# Shaping a minibinder against a fish lectin domain

Target, a SUEL-type lectin domain-containing protein from Sparus aurata: SSRNLNFSLQIPGGTTKLHLPLHPSKSVTVPCVTPQILHTVACEHSLAFLQCGKITRSLLVIFVLGADYGRRDSSTCSINRPANHLQNTLCSRPTTKVAESCNGKSSCSVKASNSVFGDPCSDSYKYLVPSTECE

Starting binder, a helical miniprotein of 93 residues: NEEEDERVREWFAVNAYEHLLRKARRTAEEIQEELEEHGGGDQQQQQQLQERLVQLIQRTIQRYRQYPYPLSPAAQAQFQGNPFDRLVLEAAQ

Predicted complex (target, then binder):
């Protein structure tokens, strides 16, 4: 069943009472929101292309919220790969290198390779997953 | 090494929460100021501003539910002093 959460938001200048609809199931039904965190996947040996567009004549820039290189499931970047290259799903390592290369730019390209990020797990086919926002 | 990886995740988590919450909080403050400027005036405008505030909060909660790096309990303390930040963090957990 659905419940509404009643609360008061206290910020400088006053307090506003709000009703926040909540659903007790595993899904959230807030249909009017555009997702703002983007998750990009670049398979090993390919380039990750990160790009922001424009909103109302303003050029948006990349803000990197995280990036992982390695493998954390068996289905991503799996087409035409032998099963033993997909089995180690515990070798995803976080990296600051995408943020260092891309923050503040409107577009950015980063190679998903061991030469850039190191090799977190030999014998696995790896991929890079940047998480970004445009601002 | 695992210690370095955890430090990187923590750094991203703190920066992400600070960045996204700061933007959302600034927008919430602007909406609240507009509500106070129209205190008791146009009811339709008041209701529209309140709906915008609810939608902003819901959108912020959804973004953080999908964020992959958990914020450690120690780091959560940085956000407990602001009612907006606390609401988002509690609802997103």
């Amino acid at each position: 069943s659905s419940r509404n959460l009643n609360f008061s938001l206290q910020i400088p200048g006053g307090t506003t009472k709000l009703h926040l609809p909540l659903h007790p199931s595993k899904s959230v039904t807030v249909p009017c929101v555009t997702p703002q965190i983007l998750h990009t996947v670049a398979c090993e040996h390919s380039l990750a292309f990160l790009q922001c567009g424009k909103i109302t004549r303003s050029l948006l820039v990349i803000f990197v919220l995280g990036a992982d290189y390695g493998r954390r499931d068996s289905s991503t970047c799996s087409i035409n790969r032998p099963a033993n290259h997909l089995q180690n799903t515990l070798c995803s390592r976080p990296t600051t290198k995408v943020a260092e290369s891309c923050n503040g730019k409107s577009s950015c390209s980063v190679k998903a390779s061991n030469s850039v990020f190191g090799d977190p797990c030999s014998d696995s086919y790896k991929y890079l997953v940047p998480s970004t926002e445009c601002e | 090494n695992e210690e370095e990886d955890e430090r990187v995740r923590e750094w991203f988590a703190v920066n992400a929460y600070e960045h996204l919450l700061r933007k959302a909080r600034r927008t919430a403050e602007e909406i609240q100021e507009e509500l106070e400027e129209h205190g008791g005036g146009d009811q339709q405008q008041q209701q529209q501003l309140q709906e915008r505030l609810v939608q902003l909060i819901q959108r912020t909660i959804q973004r953080y539910r999908q964020y992959p790096y958990p914020l450690s309990p120690a780091a959560q303390a940085q956000f407990q002093g602001n009612p907006f930040d606390r609401l988002v963090l509690e609802a997103a957990q």

The site centered on the target strand running from F63 to D68. Binder F12 lay against target V64, L65, G66, T95, T96 and A99, while Y67 and Y69, in a binder loop, packed and hydrogen-bonded along the same strand. On one side, the start of binder helix 1 met target R93 and P94. On the other, binder H19, K23 and R63 made polar contacts with an acidic patch formed by target E133 and E135.

All structures and binding outcomes here were computed from models, and none was measured. Each step introduced mutations into the running best, which was replaced only when the predicted binding improved. Residues belong to the binder unless marked as the target's.

## The edges of the interface

Step 1 introduced Q32I in helix 1 and L87W in helix 4, where neither original residue had a steady target contact. Given these mutations, the binder was predicted to bind no differently. I32 reached target L9 and W87 reached target F7 and L9, but the binder shifted and H19 lost its hydrogen bond to target E133. The gains and the loss may have cancelled, and the starting design was kept.

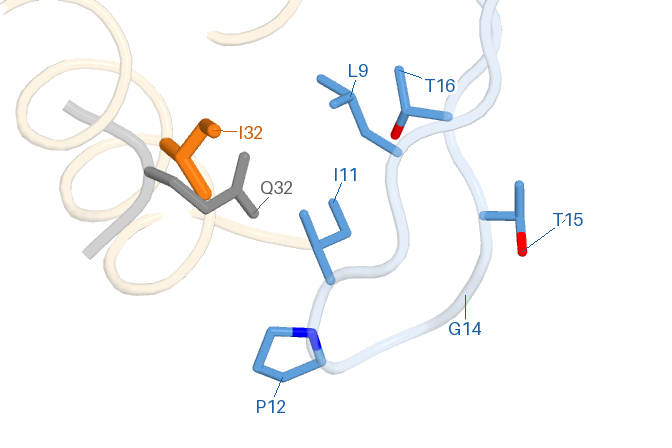
Q32I beside target L9, I11 and P12, with the old side chain in gray, the new one in orange and target residues in blue. In every panel, a dashed line is a polar contact in that particular model; the text goes by what most predictions agree on, which may be fewer bonds.

Step 2 combined R9A, P83A, F84L and L87A. R9 had rested on target P94, while the other three, in helix 4, had no lasting contact. When these mutations were introduced, predicted binding was greatly weakened. The model could no longer place the binder with confidence, so no contacts could be read. Trimming these side chains may have removed support for the interface or for the binder's own fold.

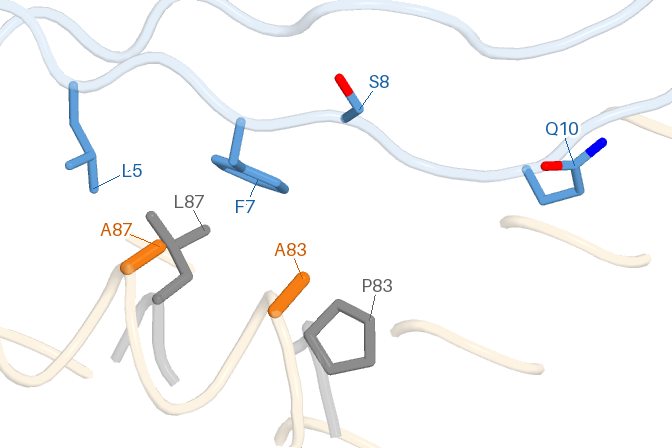
L87A and P83A near target L5, F7, S8 and Q10.

Step 3 made N1S, N15Q and Q45R. N1 had grazed target R93, and the others had made no steady contact. Together they likely made a much tighter binder, which became the running best. Of the new residues, only Q15 reached the target, brushing F63. The binder settled differently, bringing Y67 onto target I37, P68 onto target L65 and R9 into a hydrogen bond with target S92, while H19 and K23 let go of target E133. The repositioning may have mattered, but the mutated residues' own contacts did not explain so large a gain.

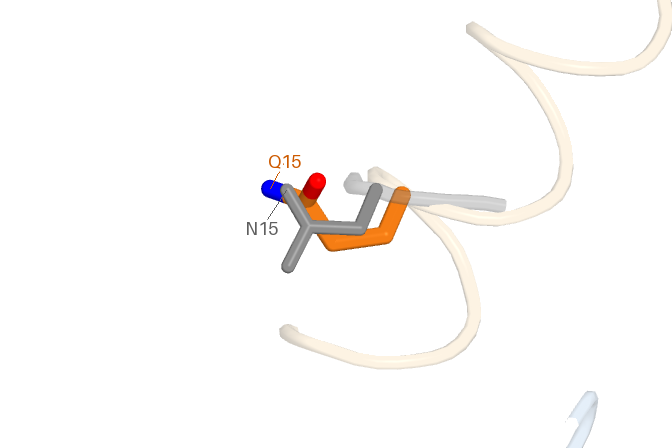
N15Q, with no target residue close enough to be drawn.

## The binder loop and the start of helix 1

Step 4 paired Y67L with A91L. Y67 had packed on target I37 and L65, and A91, in helix 4, had made a backbone hydrogen bond to target R3. With this pair, the modelled association improved, and both mutations were carried forward. L67 kept the same partners, L91 packed on target L20, and H19 regained its bond to target E133. Leucine plausibly suited the aliphatic surface at position 67, although the credit could not be divided between the mutations.

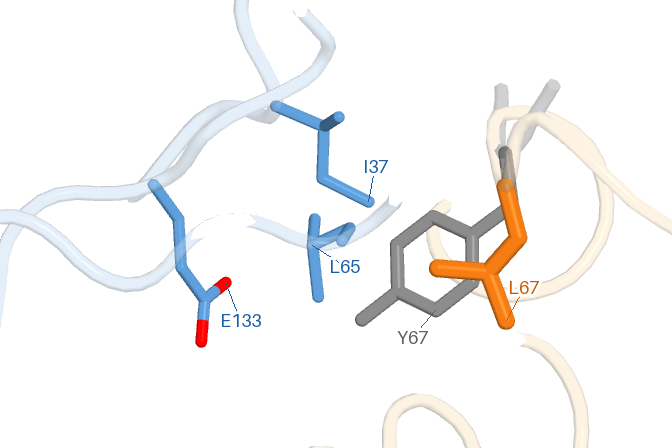
Y67L beside target I37, L65 and E133.

Step 5 tried V8I and L91A. V8 had touched target P94, and L91 target L20. For this variant, predicted binding was steady, and the running best stood. The larger I8 added target T96, whereas A91 only skimmed target L5 and L20. Either both effects were small or they offset each other.

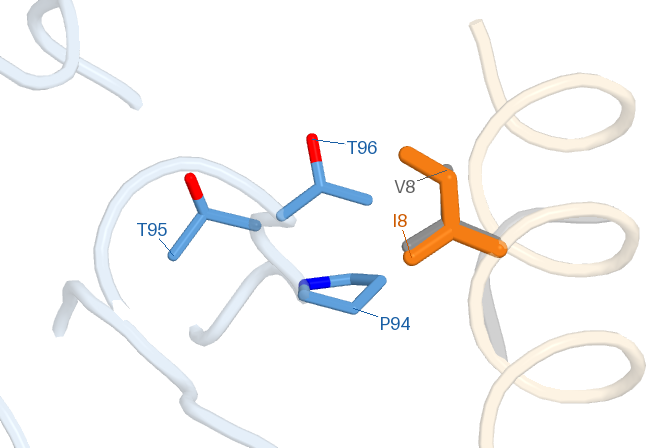
V8I beside target P94, T95 and T96.

Step 6 again changed V8, on target P94, to isoleucine, this time with E33R at a position without steady contact. The variant was predicted to perform on par with the running best and was set aside. I8 again reached target T96, and R33 found no partner. The extra methyl group thus appeared to fit but to add little.

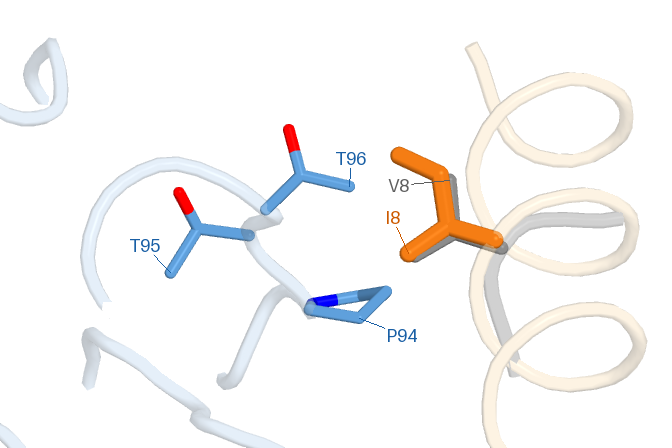
V8I near the target segment from P94 to T96.

Step 7 brought in D5S, Q66N and P83M. D5 had formed a salt bridge with target R93 and touched target P94. Q66 had packed on target I37 and bonded through the backbone to target H39, and P83 had touched target Q10. So altered, the binder was expected to bind about as before, and it was not adopted. S5 lost the salt bridge, N66 added a hydrogen bond to target H39, and M83 lay on target L9. The salt bridge seemed dispensable, at least alongside these new contacts.

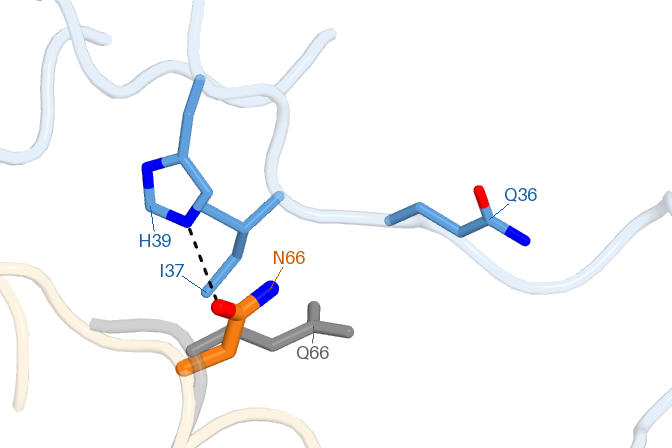
Q66N beside target Q36, I37 and H39.

Step 8 shortened three side chains through R9G, E29D and L67A. They had touched, respectively, target P94, target P12, and target I37 and L65. When the mutations were introduced, computed binding fell sharply. G9 and A67 retained only glancing contacts, D29 had none, and Q66 came away from target I37 and H39. Alanine was probably too small to cover the hydrophobic patch, and glycine may also have loosened helix 1.

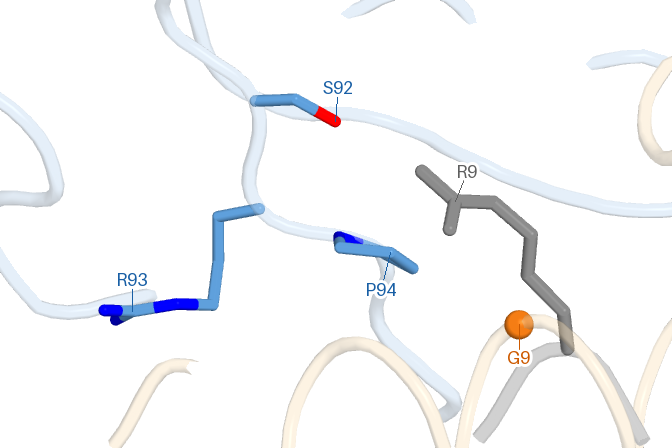
R9G near target S92, R93 and P94.

Step 9 joined V54I to Y69K. V54, in helix 2, had packed on target L18 and L20. Y69 had lain on target G66 and D68, hydrogen-bonding to that aspartate and to the backbone of target A67. These mutations likely made a much looser binder. I54 kept only target L18, K69 held nothing steadily, and Q66 and L67 both left target I37. Loss of the tyrosine was the likelier cause, since a flexible lysine offers neither its flat ring nor its fixed hydroxyl, even with an acidic partner nearby.

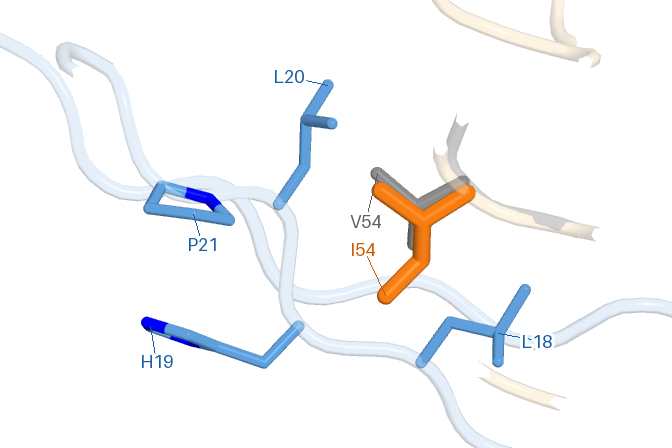
V54I beside target L18, H19, L20 and P21.

## Helix 2 and its neighbors

Step 10 made E36D, Q50I and R63L. E36 had touched target G13, Q50 had touched target T16, and R63 had formed a salt bridge with target E133. With these changes, the modelled association seemed to hold, and the running best stayed. The binder shifted, placing I50 on target I11 and L18 and L63 on target P35 and I37, while D36 just reached target P12. Hydrophobic packing may have compensated for the lost charge pair.

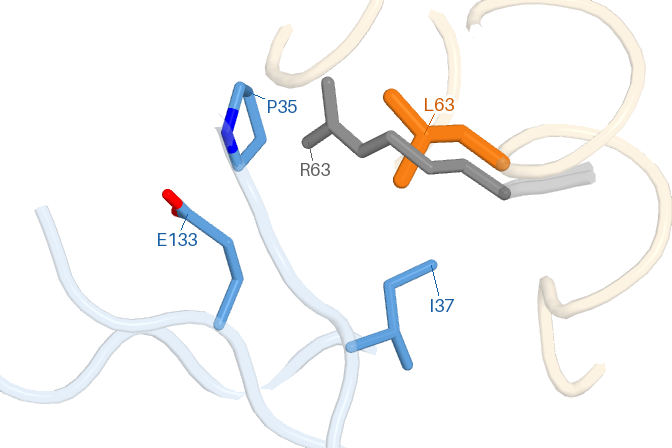
R63L near target P35, I37 and E133.

Step 11 combined V8I, Y17R, Y64L and L91A. V8 had rested on target P94 and L91 on target L20, while neither tyrosine had a steady contact. For this combination, predicted binding was higher, and it became the running best. I8 added target T96, A91 touched target L5, I57 packed on target L20, and K23 formed salt bridges with target E133 and E135. Because V8I and L91A had been neutral together in step 5, the difference lay with Y17R, Y64L or both. Neither new residue contacted the target, so they presumably acted indirectly, perhaps through the packing of the binder's helices.

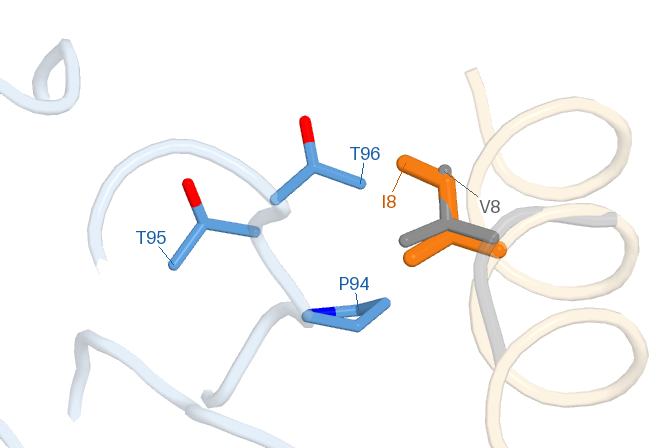
V8I with target P94, T95 and T96.

Step 12 tested Q32R and L67D. Q32 had packed on target L9 and I11, and L67 on target I37 and L65. The variant was predicted to perform far worse than the running best. R32 gained hydrogen bonds to the backbone of target P12 and G13, but D67 made no steady contact, and A16 lost target L65. A carboxylate is costly to shield from water against hydrocarbon, which made L67D the more probable cause.

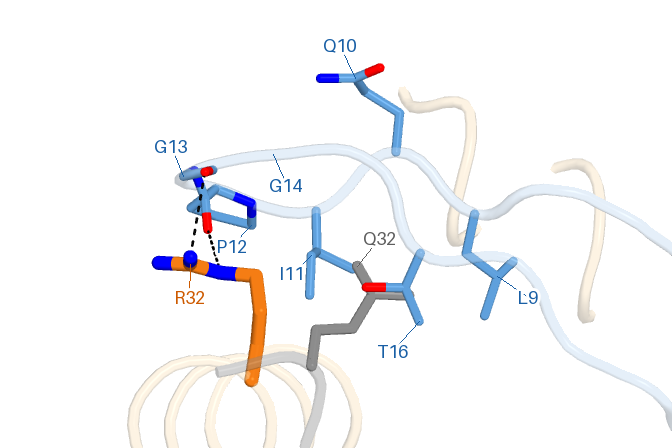
Q32R beside target L9, I11, P12 and G13.

## The face of helix 1

Step 13 introduced A16M, H19W, L35H and Q58L. A16 had sat on target L65, H19 had packed on target F63 and hydrogen-bonded to target E135, and Q58 had touched target L20. L35 had no steady contact. Given this set, the binder was expected to bind much more weakly. M16 added target F63, L58 added target V28, and H35 found no partner. W19 packed on target F63 and E135 without the hydrogen bond, and Q66 and L67 left target I37. The bulkier side chains on helix 1 may have propped the interface open.

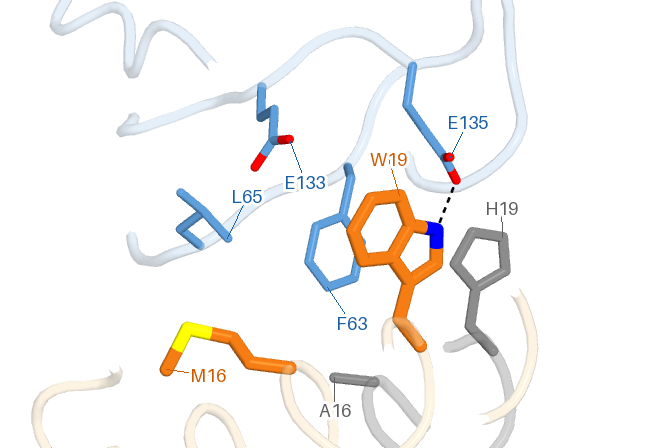
H19W and A16M beside target F63, L65, E133 and E135.

Step 14 made F12M, A16V, E36I and P68L. F12 had filled the surface between target V64, L65, G66, T96 and A99. A16 had touched target L65, E36 target P12, and P68 target L65 and S131. When these mutations were introduced, predicted binding dropped steeply. V16 added target F63 and I36 moved to target G13, but M12 and L68 made only faint contacts. Methionine probably could not replace the broad phenyl ring, and losing proline may have relaxed the loop.

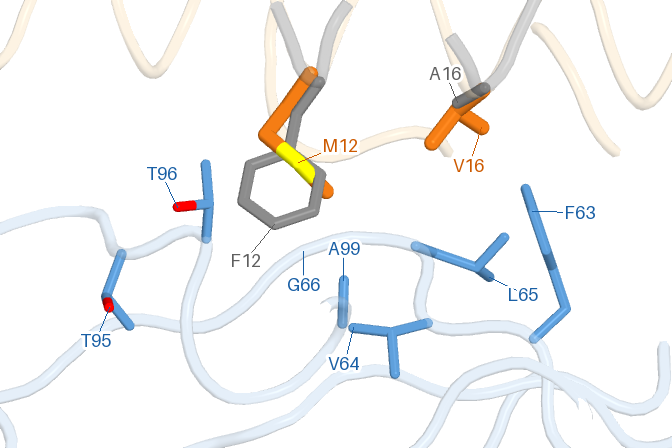
F12M and A16V near target F63, V64, L65, G66, T96 and A99.

Step 15 paired L20E with E36P. Binder L20 had grazed target E133, and E36 had packed on target P12. The pair likely made the binder looser. E20 placed a negative charge close to target E133, and P36 lost its contact. Repulsion was a plausible reason, as was the disturbance that proline causes in a helix.

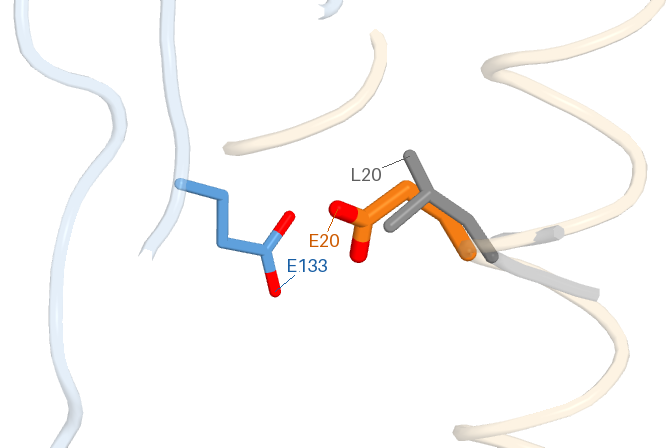
L20E beside target E133.

## Helix 4 and the surrounding contacts

Step 16 combined R9N, Q55W, R59G and L87F. R9 had packed on target P94 and L87 on target F7, while R59 had skimmed target V30 and Q55 had no steady partner. With these mutations, the modelled association deteriorated. N9 kept target P94, W55 reached target P31, and F87 spread across target L5, F7 and L20. However, G59 made no contact, and Y69 lost its hydrogen bond to target D68. That loss, or the poor helix-forming tendency of glycine and asparagine, may have outweighed the added packing.

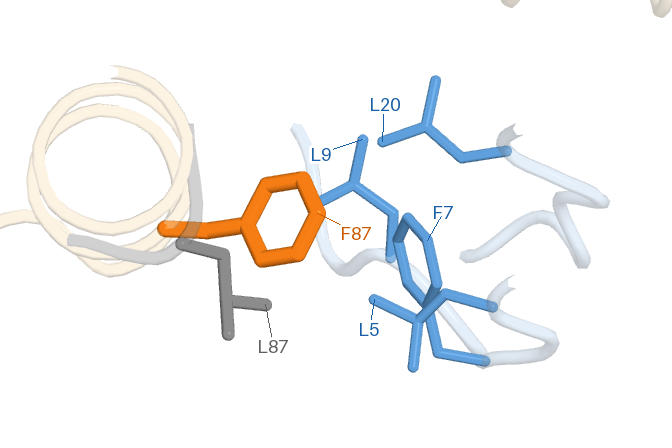
L87F among target L5, F7, L9 and L20.

Step 17 tried R9H, L67G and L87I. The old residues had packed, respectively, on target P94, target I37 and L65, and target F7. For this variant, computed binding was much lower. H9 stayed on target P94 and I87 moved to target L5, but G67 had no steady contact. A16, K23 and Q66 also lost contacts. As with alanine in step 8, removing the leucine side chain probably left the hydrophobic patch uncovered.

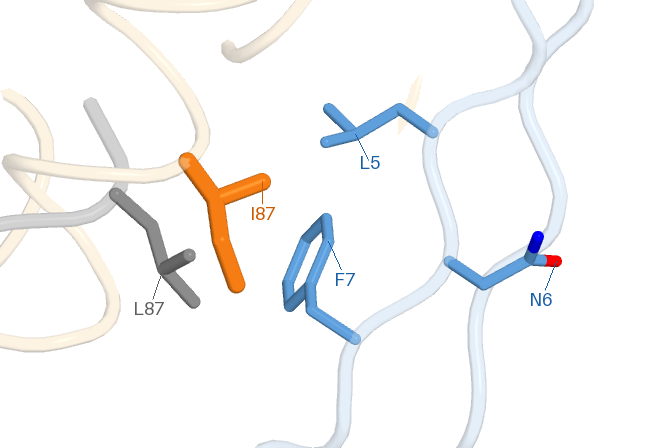
L87I near target L5, N6 and F7.

Step 18 introduced E3R, A28L, Q32R and Q66N. E3 and A28 had no steady contacts, Q32 had packed on target L9 and I11, and Q66 had engaged target I37 and H39. The variant was predicted to perform on par with the running best, which was retained. R3 stayed clear of the target, L28 reached target F7 and L9, and R32 kept target L9. N66 gave up target I37 for more contact with target H39. The apparent tolerance of Q32R pointed further to L67D as the cause of the loss in step 12.

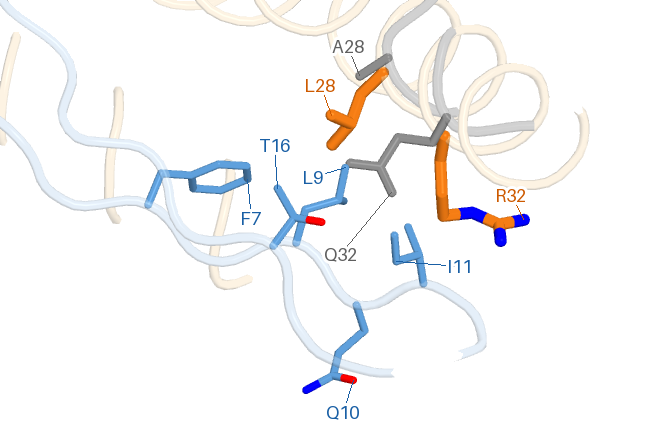
Q32R and A28L beside target F7, L9, Q10 and I11.

Step 19 made Q55P and L67D. Q55, in helix 2, had no steady contact, whereas L67 had covered target I37 and L65. Given these mutations, the binder was expected to bind far less well. Neither new residue held the target, and A16, K23 and Q66 lost contacts, as in step 17. Proline may have distorted helix 2, but the result also matched every other step that put a small or charged residue at position 67.

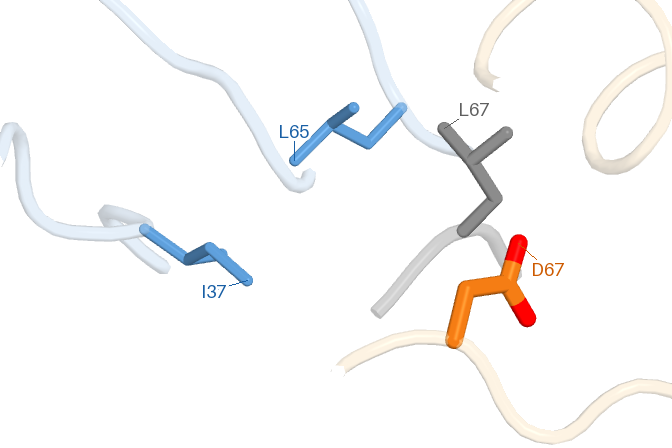
L67D beside target I37 and L65.

## What the target wants from a binder

The best design overall came from step 11 and carried N1S, V8I, N15Q, Y17R, Q45R, Y64L and Y67L, with position 91 back at alanine. It was predicted to bind far better than the starting design, through a confidently modelled interface.

Final binder: SEEEDERIREWFAVQAREHLLRKARRTAEEIQEELEEHGGGDQQRQQQLQERLVQLIQRTIQRLRQLPYPLSPAAQAQFQGNPFDRLVLEAAQ

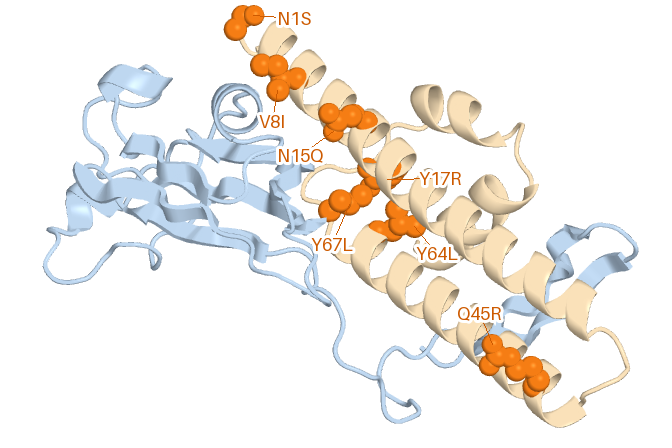
The whole final complex, with the target in pale blue, the binder in pale orange and side chains that differ from the start as orange spheres.

The predictions favored a sizable hydrophobic side chain at binder position 67, covering target I37 and L65. Leucine and tyrosine both made that contact, whereas alanine, glycine and aspartate each accompanied a large predicted loss. They also favored keeping F12 against the target strand and helix, and Y69 with its hydrogen bonds to target A67 and D68. A small A16, H19 beside target F63 and E135, P68 in the loop and R9 on target P94 were likewise best retained. Each of these positions was only ever changed alongside others, so its individual importance remained an inference.

Near target E133 and E135, the predictions favored hydrogen-bond donors and positive charge, as supplied by H19 and K23, and argued against an acid at position 20. The edges were more permissive. Positions 5, 8, 32, 63 and 66 accepted substitutions, and extra hydrophobic contact with target F7 and L9 brought no evident gain. Residues without steady target contacts also deserved attention, since Y17R and Y64L were tied to a predicted improvement. The changes to avoid were glycine or proline within the helices, added bulk at positions 16 and 19, and anything that drew the loop from 67 to 69 away from the target.